Q: What surface of the target does the binder cover?

A: The target is an aspartyl protease from Cyanobacteriota, possibly just one domain of it. The binder, a nanobody, covers several strands and the neighbouring loops and helix, where hydrophobic and polar side chains mix. All structures and outcomes here are computational predictions, with no binding measurements behind them.

Q: Here is the target: MIHGYFGDEGQLFFEVELISADGLNMPVDTLLDTGFTGFMAINKQDLDALNWEFISEQRMRTAQGIKIFDIYLGKVILDNQEYEIPVYAGDQLTEILLGSRWLEFLPLVVNFQAGILTLG

And the starting nanobody, numbered sequentially along its chain: QVQLVESGGGLVQAGGSLRLSCGASGTVTNFYVRGWYRQASGKQRELVASILNDGNTYYADSVKGRFTISRDNAKNTVYLQMNSLKPEDTAVYYCKALHDPGLKFYEYWGQGTQVTVSS

Co-folded model of the target and the binder:
């Protein structure tokens, strides 16, 4: 179970660690975005330090039309567990997104009144 | 366990066509992605084409418009149709599959099949 924090506008943020192909751990803040149905999405500029394996492309519908995302085989630490997941990379992301596919495996608890935000 | 077996390689004249097949045996039938890689003598192995479980495809620039990846899920088989072959397509072609039973990928490779394109 990890504890997140609320952003000033009610965003749901969680810190996770990315693991580069060379074994370097990089803590990053992620925005939980249930409108993204994958595991994780990042800006292509963030890939330079990670050296992850490119595995495919996928066409995805967004609010701005159909966009092509590159897919990488990424490694993430969440709640002291290492996961290998498909990570989507696009040009116009300002946040690292944590998608709703995590919620198939990990329970999310959100209570603004009590100040509770947990994943896992 | 998964075993990948390629077939369909051989010698062909420039401008010709070949169709590679990669059959998967074992208990896994729901691969996240399957792809074809090639390795020419003295060069690094490169991704040629891939197909996701939802049917989305990727092609390297060097083969776009000439090669087509496809699948037959009932036969647990992926294909690479190679048209307008060039001598620079000469390589050993490998099938790769990634299986995701849950938050971890398992990687499988075939033994490779030689494709030789004569000028």
């Amino acid at each position: 179970m990890i504890h997140g924090y609320f952003g000033d506008e009610g965003q749901l943020f969680f810190e996770v660690e990315l693991i580069s192909a060379d074994g370097l751990n990089m803590p990053v803040d992620t925005l939980l975005d249930t409108g993204f149905t994958g595991f994780m999405a990042i800006n292509k500029q963030d890939l330079d330090a990670l050296n992850w394996e490119f595995i495919s492309e996928q066409r995805m519908r967004t609010a701005q039309g159909i966009k092509i995302f590159d897919i990488y085989l990424g490694k993430v630490i969440l709640d002291n567990q290492e996961y290998e997941i498909p990570v989507y990379a696009g040009d116009q992301l300002t946040e690292i997104l944590l998608g709703s596919r995590w919620l198939e495996f990990l329970p999310l608890v959100v209570n603004f009144q009590a100040g509770i935000l947990t994943l896992g | 366990q998964v075993q990948l077996v390629e077939s369909g390689g051989g010698l062909v004249q420039a401008g010709g066509s070949l169709r590679l097949s990669c059959g998967a045996s074992g208990t896994v039938t729901n691969f996240y992605v399957r792809g074809w890689y090639r390795q020419a003598s003295g060069k690094q192995r490169e991704l040629v084409a891939s197909i996701l479980n939802d049917g989305n495809t990727y092609y390297a620039d060097s083969v776009k418009g000439r090669f087509t990846i496809s699948r037959d899920n009932a036969k647990n088989t992926v294909y690479l149709q190679m048209n307008s072959l060039k001598p620079e397509d000469t390589a050993v072609y490998y099938c790769k599959a990634l299986h995701d039973p849950g938050l971890k990928f398992y990687e499988y490779w075939g033994q490779g099949t030689q494709v030789t394109v004569s000028s």

How do they meet?

A: The binder's CDR2 lies along target residues F54 to R59. Its CDR1 meets I55 and P86, and its CDR3 reaches a hydrophobic patch that includes F39, L73, Y83 and I85. Each round's swaps are made in the binder and compared with the parent sequence, the best design so far.

Q: What does L52W do in CDR2?

A: It ranks far lower. Leucine fits against target S56, Q58 and I71, whereas tryptophan yields no reliable model of the complex. The indole may be too bulky here.

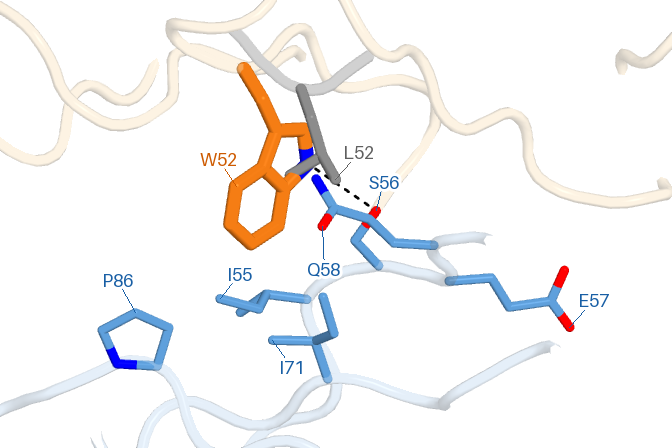
L52W near target S56, Q58 and I71, with the old side chain gray, the new one orange and target residues blue. Here and below, any dashes link polar atoms that lie close in one sampled model; a bond that most other predictions lack is treated as absent in the text.

Q: And Y32L, in CDR1?

A: That ranks higher and becomes the parent sequence. Leucine keeps tyrosine's contact with target P86 but loses I55, as does binder L98. Meanwhile, backbone hydrogen bonds appear from binder D100 to target R101 and from binder K104 to target E84, so the benefit may come from how CDR3 settles.

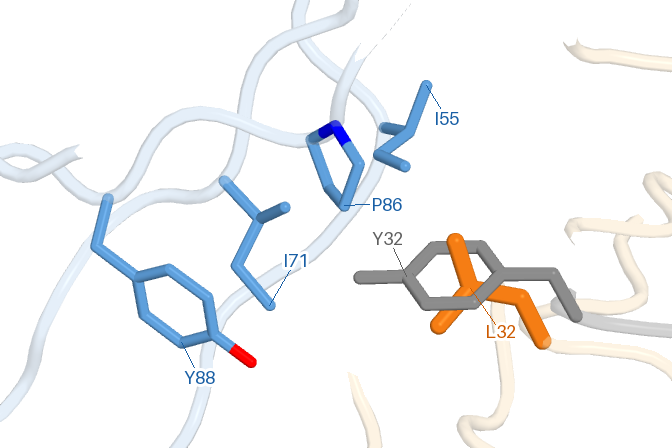
Y32L beside target I55, I71 and P86.

Q: How does F105W fare in CDR3?

A: It underperforms badly in silico. Binder F105 rests on target L73, E84, I85 and P86. Tryptophan gains target F39 but loses L73, and the loop's backbone hydrogen bonds to E84 and R101 disappear. The larger ring probably pushes CDR3 out of place.

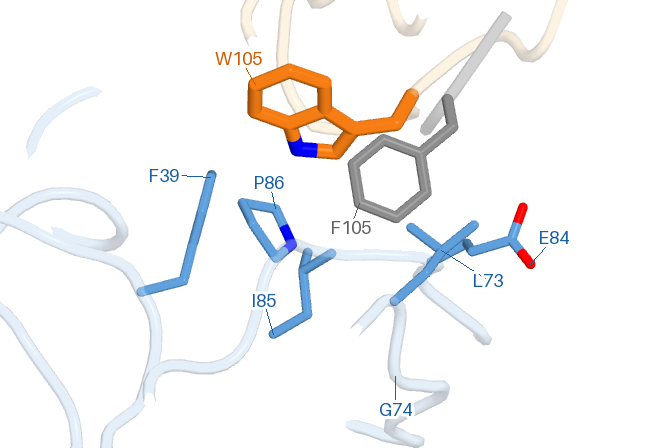
F105W among target F39, L73, E84, I85 and P86.

Q: What about Y58F in CDR2?

A: It ranks about the same, so the parent stays. The ring still lies against target F54 and E57, though it loses S56, and binder L47 loses I55. The hydroxyl appears dispensable.

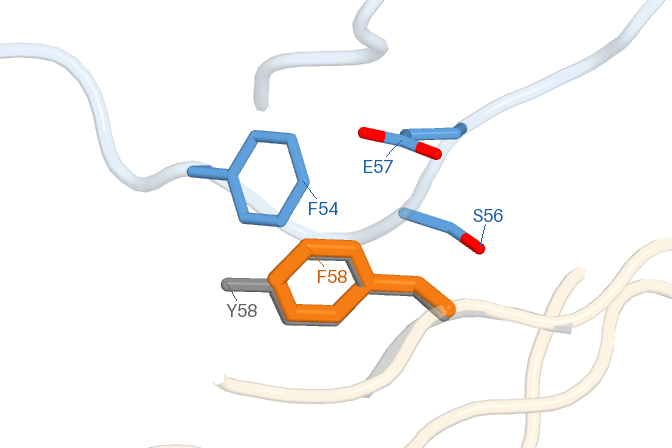
Y58F next to target F54, S56 and E57.

Q: What comes of D54F+N56I+F105N?

A: The combination ranks far worse, with no dependable pose. Binder D54 and N56 had hydrogen bonded to target Q58 and R59, respectively, and binder F105 had covered hydrophobic surface. Each swap reverses the side chain's polarity, but their effects cannot be separated.

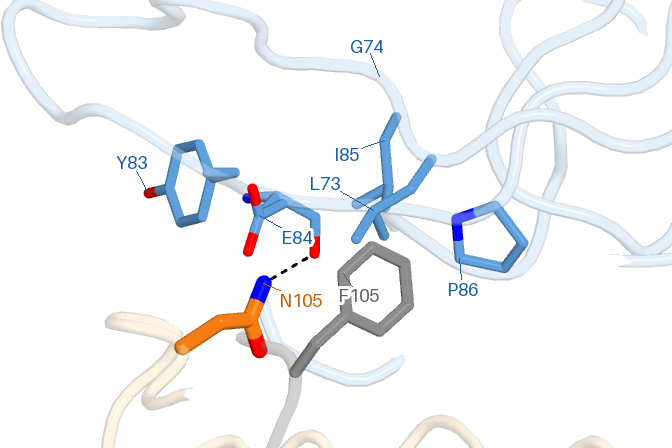
F105N near target L73, E84, I85 and P86.

Q: And L32W?

A: It ranks lower. Tryptophan adds target I55 and I71 to leucine's contact with P86, but backbone hydrogen bonds from binder D100 to target R101 and binder L103 to target E84 go. The extra local packing may come at CDR3's expense.

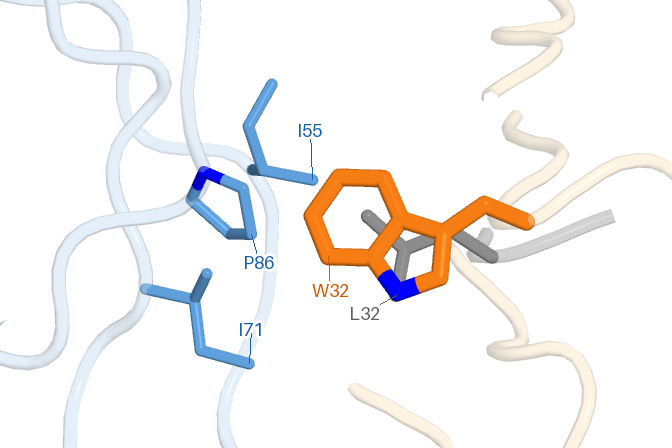
L32W beside target I55, I71 and P86.

Q: How does N30D+V33A+D100F compare?

A: It outperforms the parent in silico, and all three swaps carry forward. Binder position 30 has no stable target contact either way, and A33 only grazes target I55, which valine packed against. F100 gives up aspartate's salt bridge to target R101 but extends its packing from P86 to L73 and I85. Binder L98 regains I55, while L103 and K104 lose their backbone bonds to target E84. Better hydrophobic coverage is a plausible explanation, though no swap is tested alone.

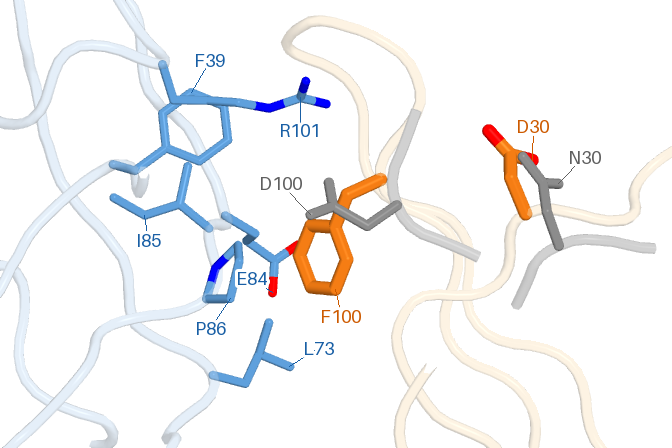
D100F and N30D, with target L73, I85, P86 and R101.

Q: What happens with L52E+Y58K+G102F?

A: It ranks much lower, and no convincing complex emerges. Charges replace binder L52 and Y58, which packed along the target's F54 to Q58 stretch. A ring also replaces a CDR3 glycine that only brushed target F39, R101 and F105. Any of these could be responsible.

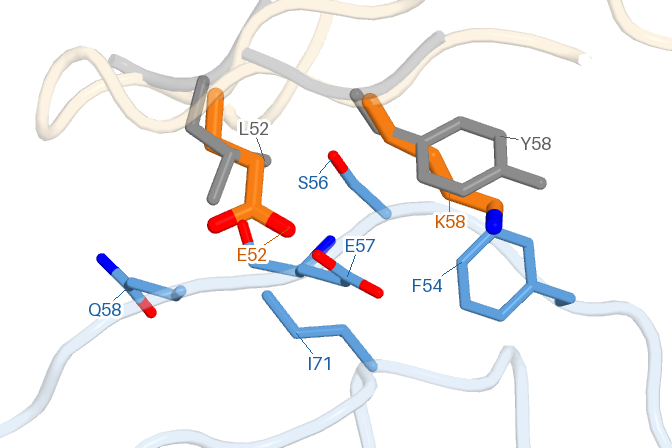
L52E and Y58K laid onto the parent's pose, near target F54, S56, E57, Q58 and I71.

Q: And N56S in CDR2?

A: The ranking is essentially unchanged, and the swap is not kept. Serine touches target Q58 as asparagine does, so a smaller polar side chain seems sufficient.

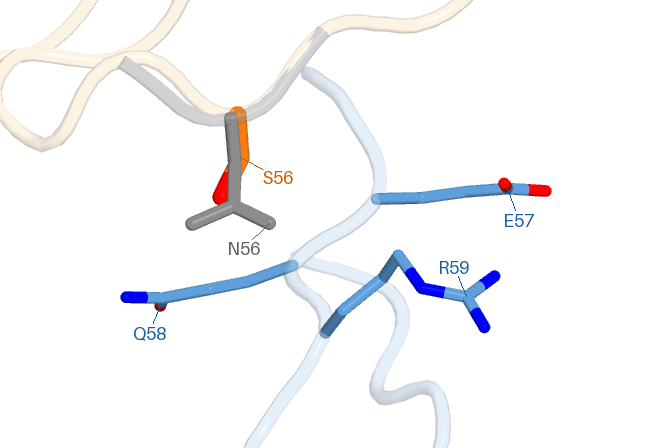
N56S beside target E57, Q58 and R59.

Q: What does V28I do in CDR1?

A: It ranks level with the parent, which stays. Neither side chain makes lasting contact with the target, which probably explains the indifference.

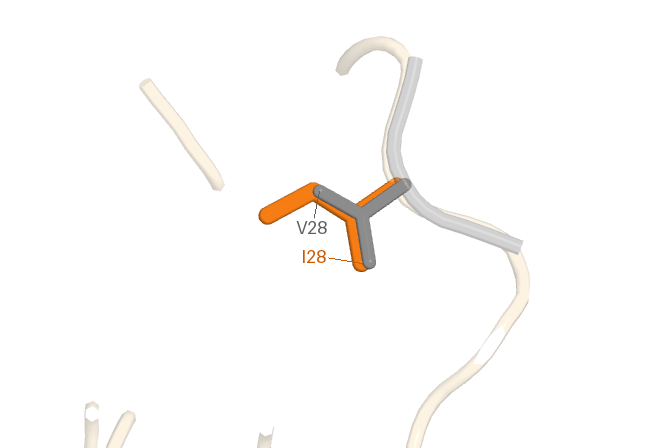
V28I, with no target residue close enough to draw.

Q: What about Y58R?

A: It ranks far worse. Tyrosine's packing on target F54 and E57 gives way to an uncertain pose. Arginine could in principle pair with E57, but a flexible, charged chain seems a poor substitute here.

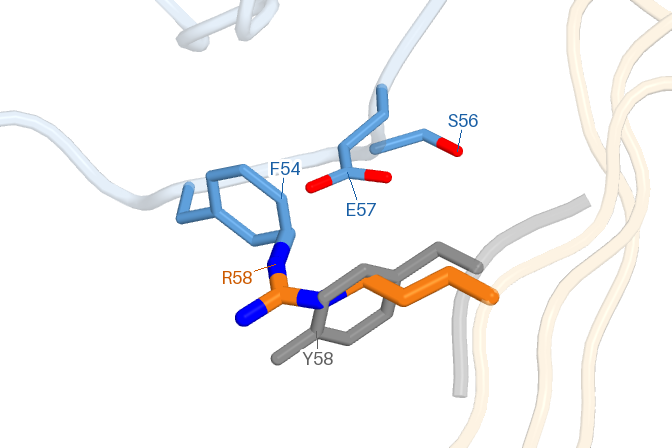
Y58R near target F54, S56 and E57.

Q: And Y58N?

A: This also underperforms heavily in silico, without a trustworthy pose. Since phenylalanine is tolerated, the surface around target F54 and E57 appears to prefer nonpolar packing to a polar amide.

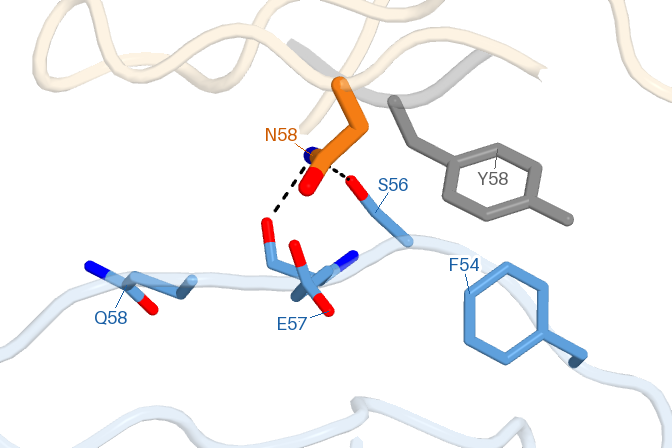
Y58N near target F54, S56, E57 and Q58.

Q: How does L32Y fare?

A: It ranks better and becomes the parent sequence. Tyrosine keeps target P86 and adds I71, while binder L103 gains target L106. This reverses the earlier Y32L, but the binder now carries D30, A33 and F100, so the preference at 32 apparently depends on its surroundings.

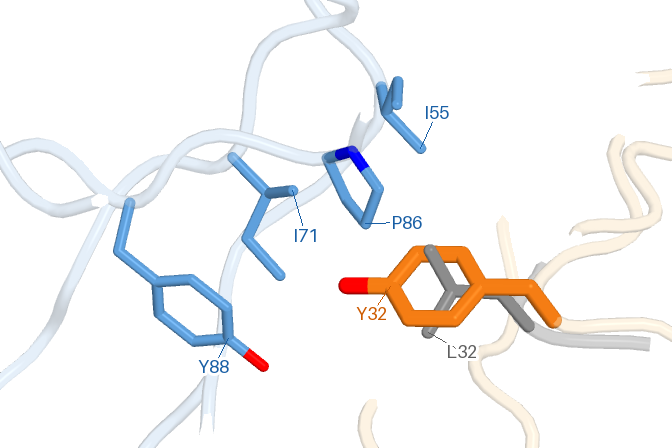
L32Y beside target I55, I71 and P86.

Q: What does Y58A+L98F+L103I give?

A: A design that ranks worse. Binder A58 still touches target F54, S56 and E57, so a ring there is not essential for a pose. F98 adds target E53 and L73 to leucine's I55, while binder F100 loses L73. I103 keeps target Y83 and F105 but loses F39, W102 and L106. That thinner packing may hurt, although the swaps are not isolated.

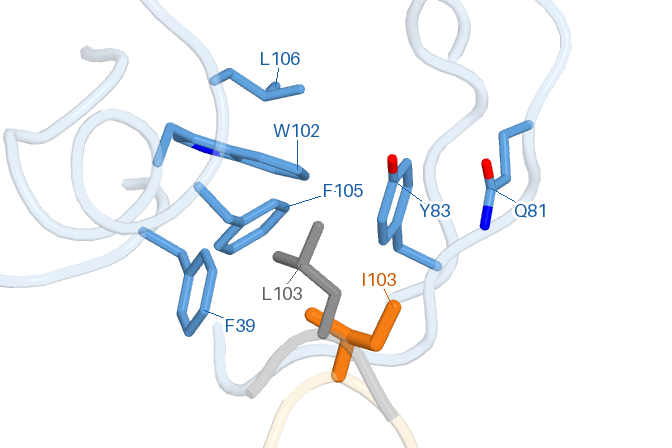
L103I among target F39, Y83, W102, F105 and L106.

Q: And N56D+F100I+L103Q?

A: It ranks far lower. Binder D56 preserves asparagine's contacts with target Q58 and R59. I100, however, keeps P86 while losing L73 and I85, and Q103 loses W102 and L106 but gains a backbone bond to E84. Poorer coverage of the target's hydrophobic patch is the likely cost, with no single swap clearly to blame.

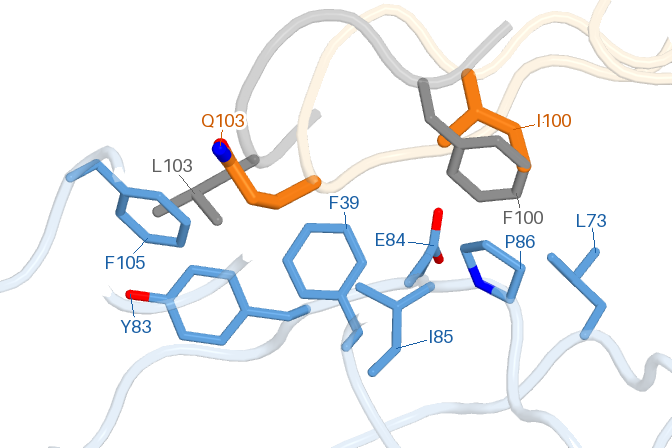
L103Q and F100I near target F39, L73, Y83, I85 and P86.

Q: What about N56S+G102N+E107S?

A: It ranks on a par with the parent, which remains. Binder S56 loses the hydrogen bond to target R59's backbone, and N102 only skims target F105. S107 removes a negative charge near target E53, but any relief is too small to show or is offset, perhaps by binder Y32 and L52 losing target I71.

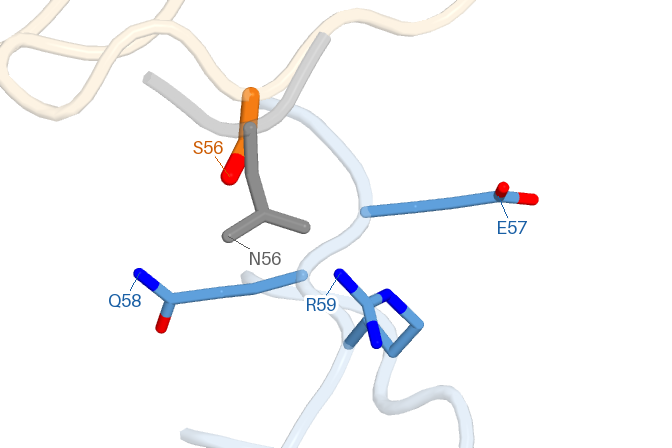
N56S beside target E57, Q58 and R59.

Q: How does Y32F+L52F+L98A do?

A: It ranks much worse, with no reliable placement. In the parent, binder Y32 and L52 both touch target I71, and L98 touches I55. Crowding at 52 would echo L52W, but the other swaps may contribute.

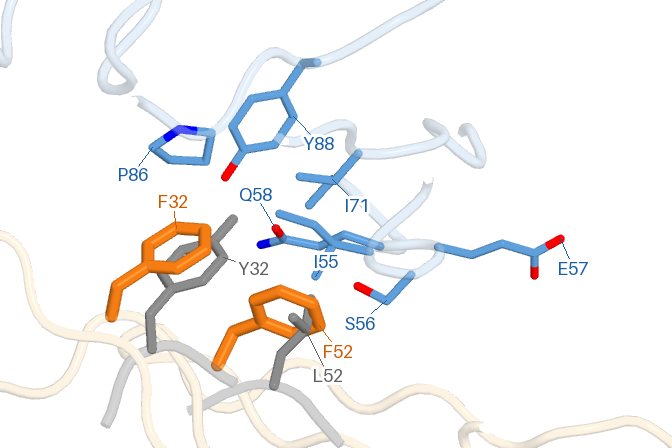
L52F and Y32F near target I55, Q58, I71 and P86.

Q: And Y32I?

A: It underperforms by a wide margin in silico. Isoleucine keeps target P86 but loses I71, and binder F100 shifts from target L73 to F39. Leucine also touched only P86, so the contacts do not fully explain the size of the drop.

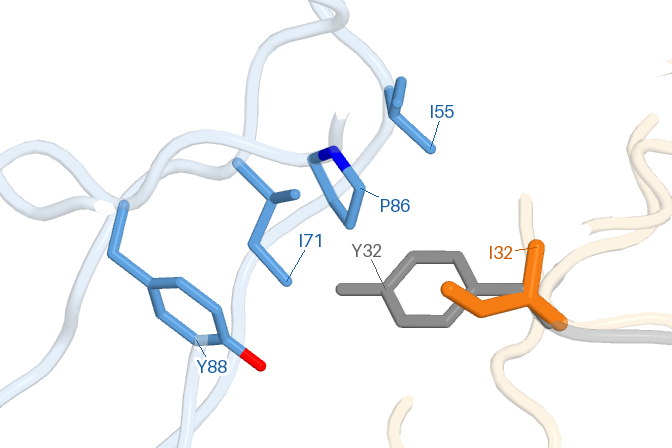
Y32I beside target I55, I71 and P86.

Q: What does L98M do in CDR3?

A: It ranks about equally and is not kept. Methionine retains target I55 and adds L73, suggesting that another flexible hydrophobic chain fits without offering an advantage.

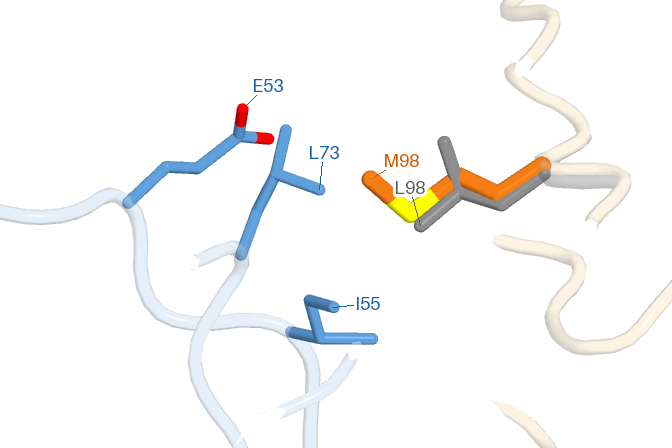
L98M near target E53, I55 and L73.

Q: Which design is best overall?

A: The one from the L32Y round, which differs from the start by N30D+V33A+D100F. It ranks far higher than the start, and its interface is predicted with confidence.

Its sequence is: QVQLVESGGGLVQAGGSLRLSCGASGTVTDFYARGWYRQASGKQRELVASILNDGNTYYADSVKGRFTISRDNAKNTVYLQMNSLKPEDTAVYYCKALHFPGLKFYEYWGQGTQVTVSS

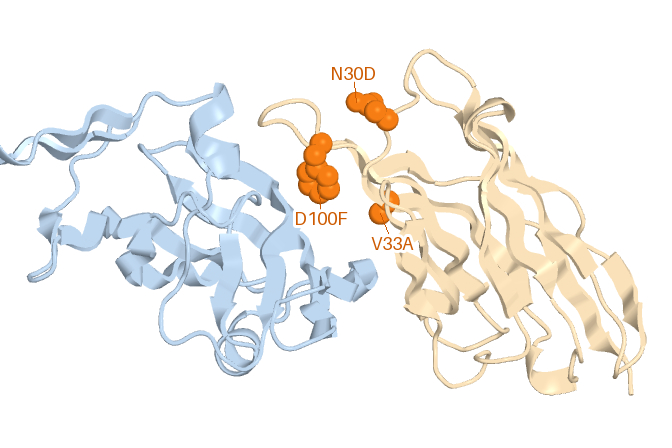
The final complex, with the target pale blue, the binder pale orange and side chains that differ from the start as orange spheres.

Q: What does this target want from a binder?

A: The predictions favor hydrophobic coverage from CDR3: binder F100 on target L73, I85 and P86, binder L103 against target F39, Y83, W102, F105 and L106, and binder F105 on target L73 and E84. The evidence for 100 and 103 comes only from combined swaps. Binder 98 accepts leucine or methionine against target I55, and with this CDR3, tyrosine is preferred at 32, against I71 and P86.

In CDR2, they favor leucine at 52, tyrosine or phenylalanine at 58, and a small polar residue at 56. Binder S50 and D54 hydrogen bond to the target strand, and binder K96 pairs with target E53, though none is tested alone. The swaps to avoid are tryptophan at binder 32, 52 or 105, isoleucine at 32, and arginine or asparagine at 58.